Mutating a nanobody against an ABM domain-containing protein

The target is an ABM domain-containing protein from Gammaproteobacteria: MELNTDSGHVTVIIDVSFTESPEVVTAFIRDEQTPFIVNQGGDQLERFEWYLDEDSQSGTLIEAFHSPAAWEILADKVLGSPVNIRFGELFTINNFTVLGALTPKLNEKLQAMNPQIKSYVGGAC

The starting nanobody, numbered sequentially along the chain: QVQLQESGGGLVQAGGSLRLSCAASGGTISSFAVGWFRQAPGKEREFVAASFRGRGSTYYADSVRGRFTISRDNAKNTVYLEMNSLKPEDTAVYYCAANYYNFKDIDDEKRFEFWGQGTQVTVSS

A model of the two together, with the target as the first chain:
Amino acid sequence: MELNTDSGHVTVIIDVSFTESPEVVTAFIRDEQTPFIVNQGGDQLERFEWYLDEDSQSGTLIEAFHSPAAWEILADKVLGSPVNIRFGELFTINNFTVLGALTPKLNEKLQAMNPQIKSYVGGAC
Amino acid sequence: QVQLQESGGGLVQAGGSLRLSCAASGGTISSFAVGWFRQAPGKEREFVAASFRGRGSTYYADSVRGRFTISRDNAKNTVYLEMNSLKPEDTAVYYCAANYYNFKDIDDEKRFEFWGQGTQVTVSS
Repeated sequence: MELNTDSGHVTVIIDVSFTESPEVVTAFIRDEQTPFIVNQGGDQLERFEWYLDEDSQSGTLIEAFHSPAAWEILADKVLGSPVNIRFGELFTINNFTVLGALTPKLNEKLQAMNPQIKSYVGGAC
Repeated sequence: QVQLQESGGGLVQAGGSLRLSCAASGGTISSFAVGWFRQAPGKEREFVAASFRGRGSTYYADSVRGRFTISRDNAKNTVYLEMNSLKPEDTAVYYCAANYYNFKDIDDEKRFEFWGQGTQVTVSS
């Protein structure tokens, strides 16, 4: 593991809650959303991972990309898709965090999300 | 992109009733969380009511709870605000707003991407 003095990577962290059963939500994640995102993401996507707390009916989605442009490419394919529409039906968004930079197009499109944006300052990978 | 047009405003006496309509075009209203906001002269715009997409969960400002009802008619692609027991302090321009996602803070106007032009409601004493 080496020090990383200049990261172009982008990590998106989405905290959610849901009222449908954990079974319904898990089925959507495993059978609909993840396959679609992997198919559309290709080389753009580094991570796409979901974590749920069934007792509180809350969850966290982590998405990671090589660059802001890589995220923009996937976002263009996902926004308005049936998978994205179904996501909006199942989840309430509690928090939306972006670690890294946004492209100008993403910054415009994400205004309603009011993301918490934090810039890279250092680390090791 | 979805466009919103309010109608049904006008002059009404205190204690009266009025129904506002928010008609959507260029999109399907059932795919949006919808909110009503109002702005009285010289005051900041304030939250009135919201309807989550999907389940139809509804939320109301304390000042209107029990008097106002938000509802949907998907066949007409329209959301309504039924206002009963109107008071002079309800006088305002009423705005319909929409967004793709259910947010925990749905009463925050910054969550709404699409806005109508507003309709005037005047309640005389």

All structures and binding effects here are computed estimates that still need confirming by experiment.

Y101I probably leaves the binder holding the target less tightly. In the parent sequence, Y101 of CDR3 hydrogen-bonds to target N84 and lies against F87, G88, I93 and M113. The variant has no reliable pose, perhaps because isoleucine offers neither the broad ring nor the hydroxyl. Y101 stays.

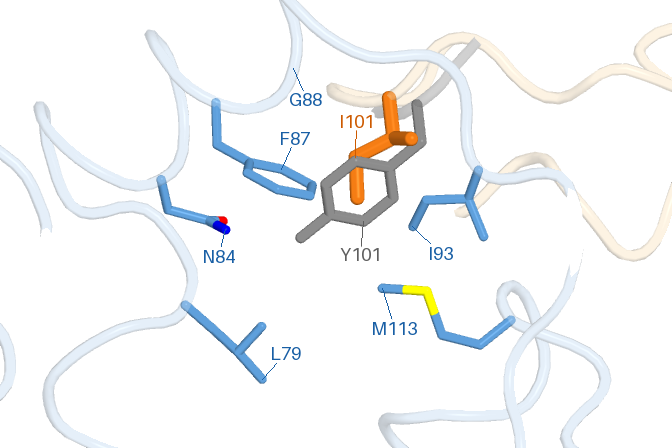
Y101I, with the old side chain in gray, the new one in orange, and target residues including N84, F87, I93 and M113 in blue. In every panel, a dashed line is a polar contact in that particular model; only those that persist from model to model count as bonds in the text.

Variant R55H gives about the same predicted affinity as the parent sequence. In CDR2, R55 hydrogen-bonds to and touches T19 in a target loop. Histidine keeps that bond and leans on E20 instead, apparently an even trade. The mutation is not carried forward.

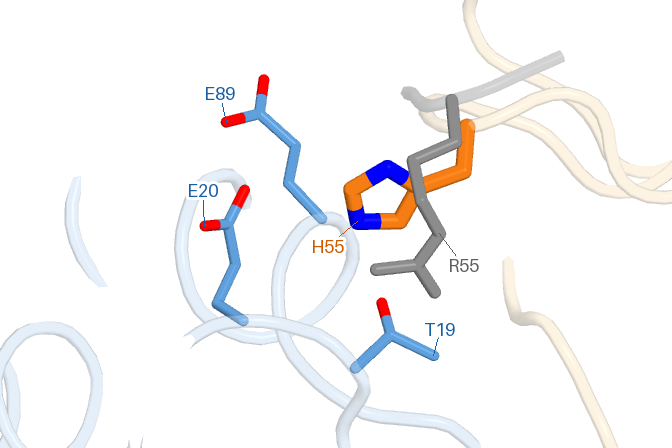
R55H beside target T19, E20 and E89.

Our model estimates that R55K with Y101T diminishes binding, and both are dropped. No dependable pose emerges. Lysine keeps the charge at 55, while threonine has a hydroxyl but is probably too short to stand in for tyrosine between target N84 and M113. The two effects cannot be separated.

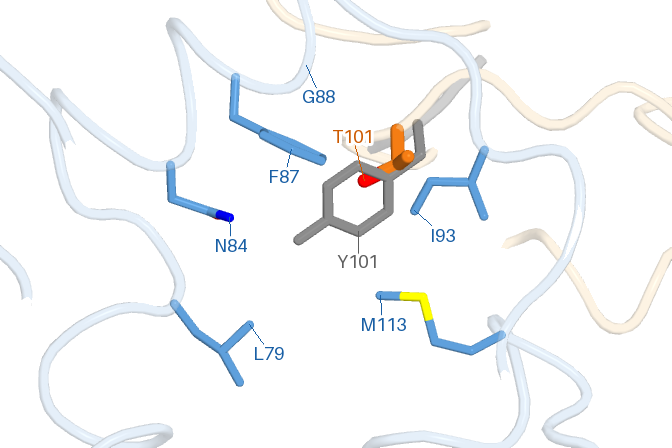
Y101T among target N84, F87, I93 and M113.

With Y101W and R111T in place, the target is predicted to be engaged less well than by the parent sequence, which stands. The pose is again uncertain. Tryptophan may be too bulky for the tyrosine's site, and threonine may not reach the backbone of target M113, to which R111 of CDR3 hydrogen-bonds. Either could be responsible.

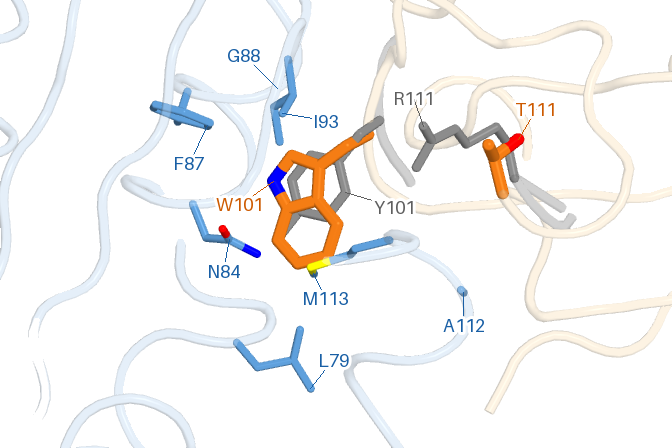
Y101W and R111T near target N84, F87, A112 and M113.

R111H probably leaves the binder holding the target more tightly. The hydrogen bond from this position moves from the backbone of target M113 to that of A112. A compact ring may make such a bond at less cost in flexibility than a long arginine. This variant becomes the parent sequence.

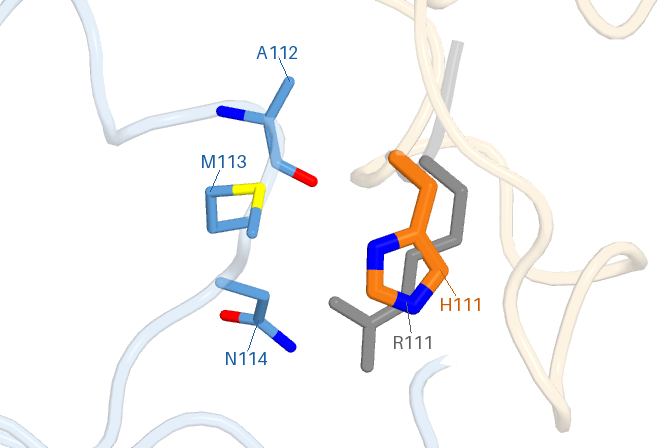
R111H beside target A112, M113 and N114.

Variant K104S brings a predicted gain in affinity. K104 of CDR3 makes a backbone-to-backbone hydrogen bond with I93 in a target strand and rests against N94. Serine preserves both contacts and adds a hydrogen bond to N94, suggesting that a short polar side chain suits this spot. S104 joins the parent sequence.

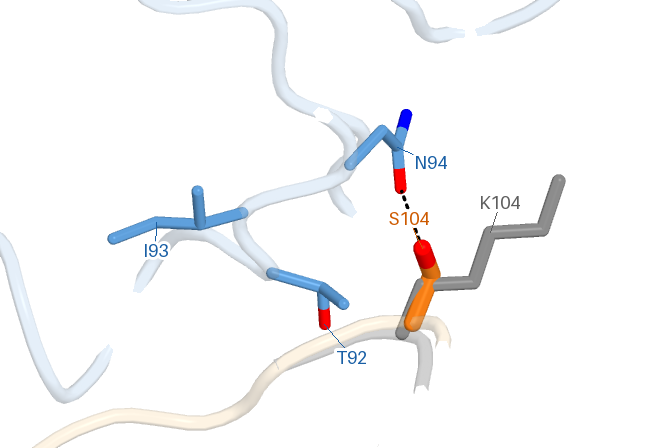
K104S beside target T92, I93 and N94.

Our model estimates that N102E weakens binding. N102 of CDR3 also pairs its backbone with target I93, and it touches T92. Glutamate keeps the pairing but loses T92, possibly because it is too long or its charge is unwelcome. New contacts from binder R53 to the target G88 backbone and from Y101 to N84 evidently do not compensate. N102 is retained.

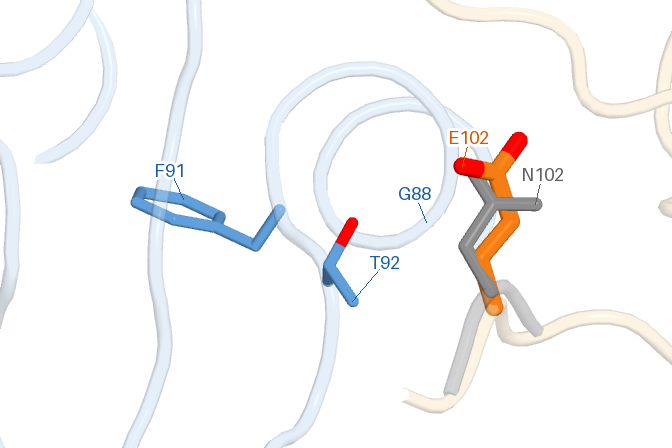
N102E near target G88, F91 and T92.

With Y101N in place, predicted engagement of the target is far poorer than for the parent sequence, and the mutation is discarded. The variant cannot be placed with confidence. Asparagine can form hydrogen bonds, but it is small and polar, and presumably leaves the greasy surface of target F87, I93 and M113 uncovered.

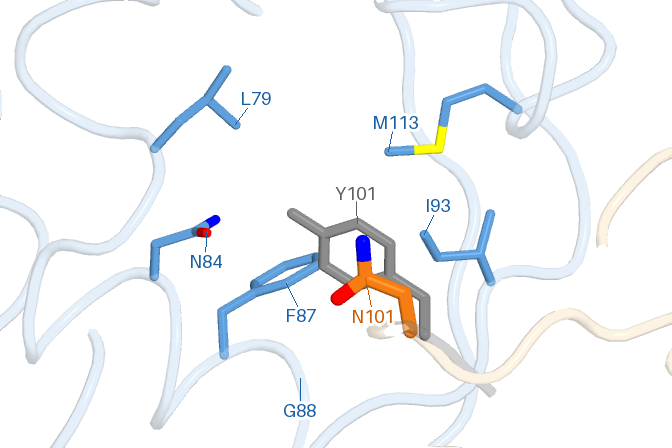
Y101N, laid onto the parent sequence's pose, among target N84, F87, I93 and M113.

S104V probably loosens the binder's hold on the target. Valine keeps the backbone bond to target I93 and still touches N94, but has no hydroxyl to hydrogen-bond with it. Since lysine also lacks that bond, serine's advantage seems to involve polarity as well as small size. S104 stays.

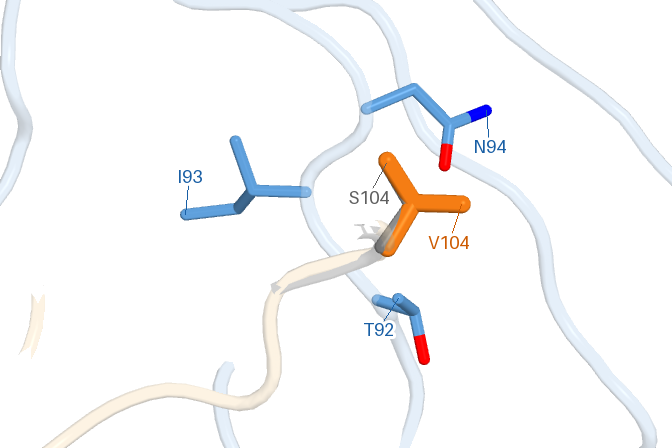
S104V beside target T92, I93 and N94.

The variant with R53N and N102D shows a large predicted loss of affinity and is set aside. In the parent sequence, R53 of CDR2 lies on target G88 and forms a salt bridge with E89, while N102 touches T92. No credible pose remains. Removing a positive charge and adding a negative one near an acidic target residue may hurt, though neither mutation is tested alone.

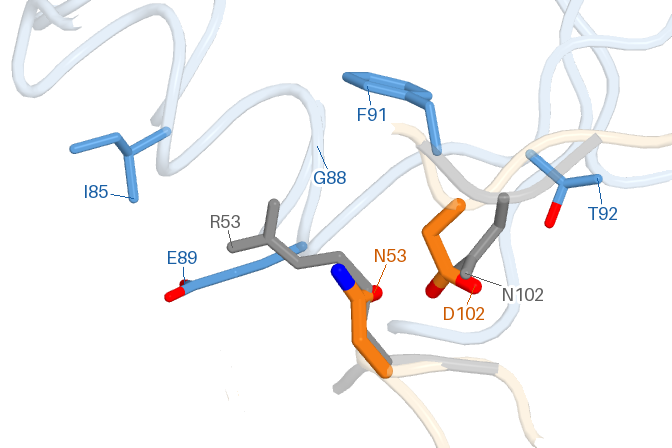
R53N and N102D, laid onto the parent sequence's pose, near target G88, E89 and T92.

Our model estimates that F103M reduces binding. F103 of CDR3 sits against target I93 and M113. Methionine reaches the same residues, and binder K110 gains a contact with target N114, so the contacts alone do not explain the loss. A flat, rigid ring may fill this hydrophobic site better than a flexible chain. F103 is kept.

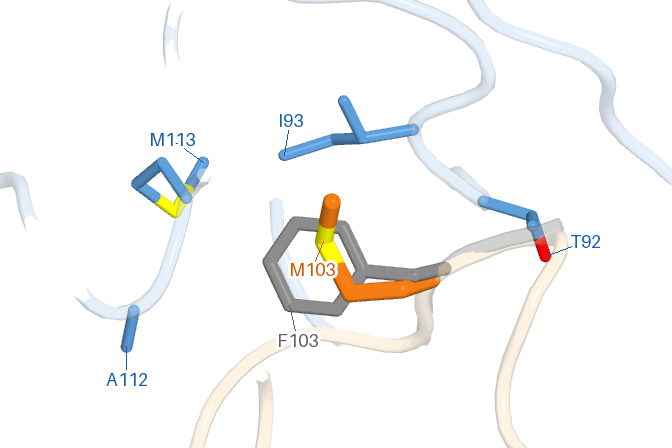
F103M near target I93, A112 and M113.

With R53K and F103L in place, the target is predicted to be engaged far less well than by the parent sequence. Lysine still touches target G88 but loses the salt bridge to E89. Leucine still meets I93 and M113, and binder H111 picks up target N114. The result fits a preference for a ring at 103, although the lost salt bridge may contribute. Neither mutation is kept.

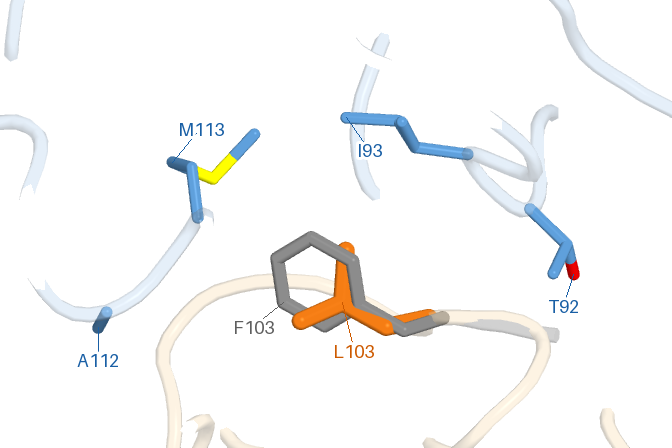
F103L near target I93, A112 and M113.

R53I with E113I probably tightens the binder's hold. I53 gives up the salt bridge and instead lies against both G88 and E89 on the target helix. In CDR3, binder I113 touches target A112 as the glutamate did, now without a charge next to that methyl group. Binder Y101 also settles against target N84. Better nonpolar packing is a plausible cause, but neither mutation can be credited alone. Both enter the parent sequence, so the salt bridge appears dispensable.

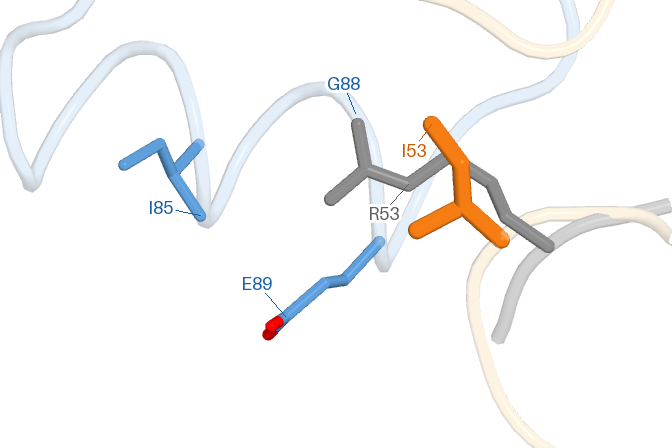
R53I near target I85, G88 and E89.

The variant with R55G and Y101F shows a predicted drop in affinity. R55 has no lasting target contact by now, and glycine has none either. F101 keeps the packing against target N84, F87, I93 and M113 and adds L79, while binder Y100 gains target G80, but the hydrogen bond to N84 is gone. The missing hydroxyl is a likely cause, though glycine could also loosen CDR2. The parent sequence stands.

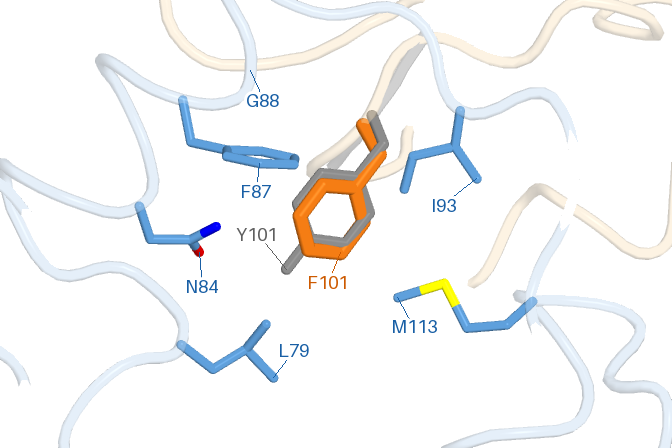
Y101F among target L79, N84, F87, I93 and M113.

Our model estimates that I53L leaves binding about unchanged. Leucine covers target G88 and E89 just as isoleucine does, suggesting that this part of the helix accepts a medium aliphatic side chain with either branching pattern. I53 remains.

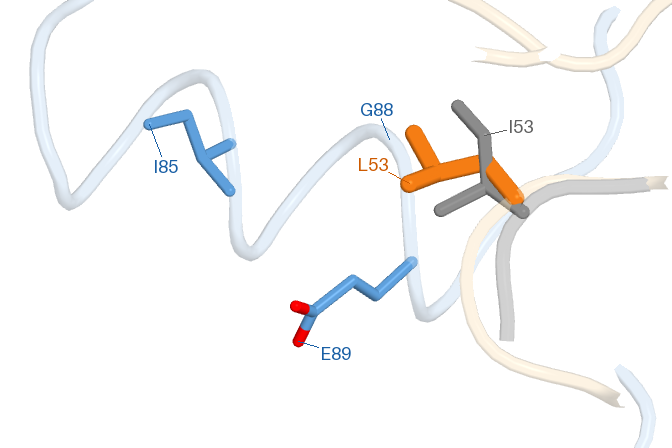
I53L near target I85, G88 and E89.

With D108N in place, the target is predicted to be engaged better than by the parent sequence. This CDR3 residue only grazes target N114 before and after, so the contacts do not account for the gain. Removing a negative charge may help against a target that is acidic overall, or may alter how the loop sits. N108 is carried forward.

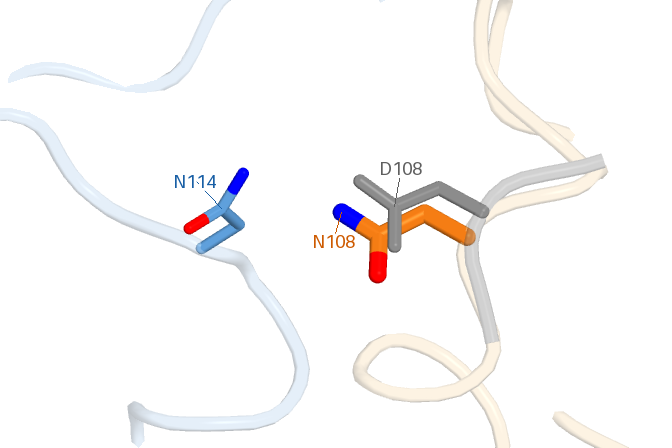
D108N near target N114.

N108G probably leaves the binder holding the target far less tightly. The faint contact with target N114 disappears, and binder R55 regains its hydrogen bond to target T19. Such small changes hardly explain so large a loss. Glycine may make CDR3 too flexible to present its binding residues well. N108 stays.

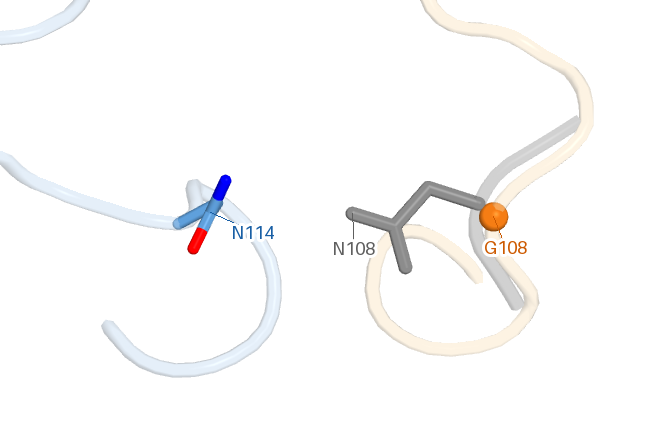
N108G near target N114.

Variant V34F is at rough parity with the parent sequence in predicted affinity. Neither valine nor phenylalanine makes a persistent target contact from this CDR1 position, which is consistent with the added bulk having little effect. The mutation is not adopted.

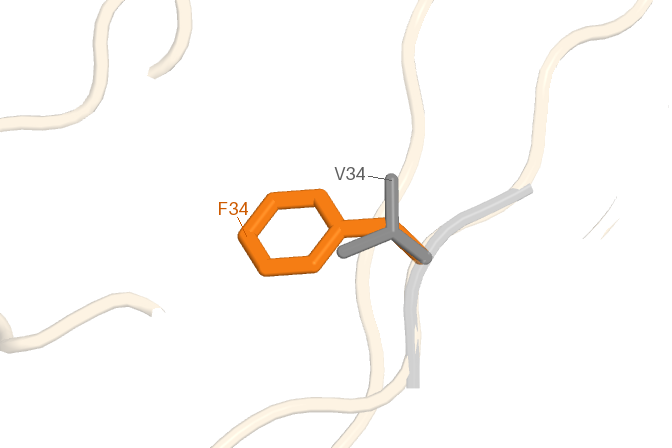
V34F, with no target residue close enough to be drawn.

The best design carries R53I, K104S, D108N, R111H and E113I. It is predicted to bind far better than the starting nanobody, with a confidently modelled interface: QVQLQESGGGLVQAGGSLRLSCAASGGTISSFAVGWFRQAPGKEREFVAASFIGRGSTYYADSVRGRFTISRDNAKNTVYLEMNSLKPEDTAVYYCAANYYNFSDIDNEKHFIFWGQGTQVTVSS

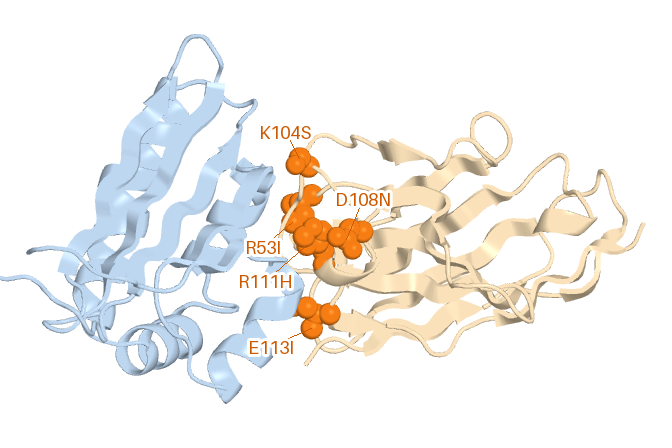
The whole final complex, with the target in pale blue, the binder in pale orange and side chains that differ from the start as orange spheres.

For this target, the predictions favor a CDR3 that covers the hydrophobic patch of F87, I93 and M113 while pairing its backbone with the strand at I93. Tyrosine is preferred at binder position 101, where its ring covers the patch and its hydroxyl can reach target N84, and phenylalanine at 103. On either side of F103, the models favor a neutral asparagine at 102 against target T92 and a small polar serine at 104 against N94, although the serine's hydrogen bond to N94 is not seen in the final model.

Around this core, the predictions favor histidine at binder 111, bonded to the backbone of target A112, and a neutral asparagine at 108. Isoleucine or leucine at 53 suits target G88 and E89, with isoleucine at binder 113 against A112, though the gain at these two positions is seen only jointly. Binder S31 and Y100 complete the interface at target I85 and L79, but are untested. Positions 34 and 55 each tolerate a substitution with no predicted benefit. The changes to avoid, on these predictions, are replacing either aromatic residue at 101 or 103, putting an acid at 102, placing valine at 104, and introducing glycine at 108.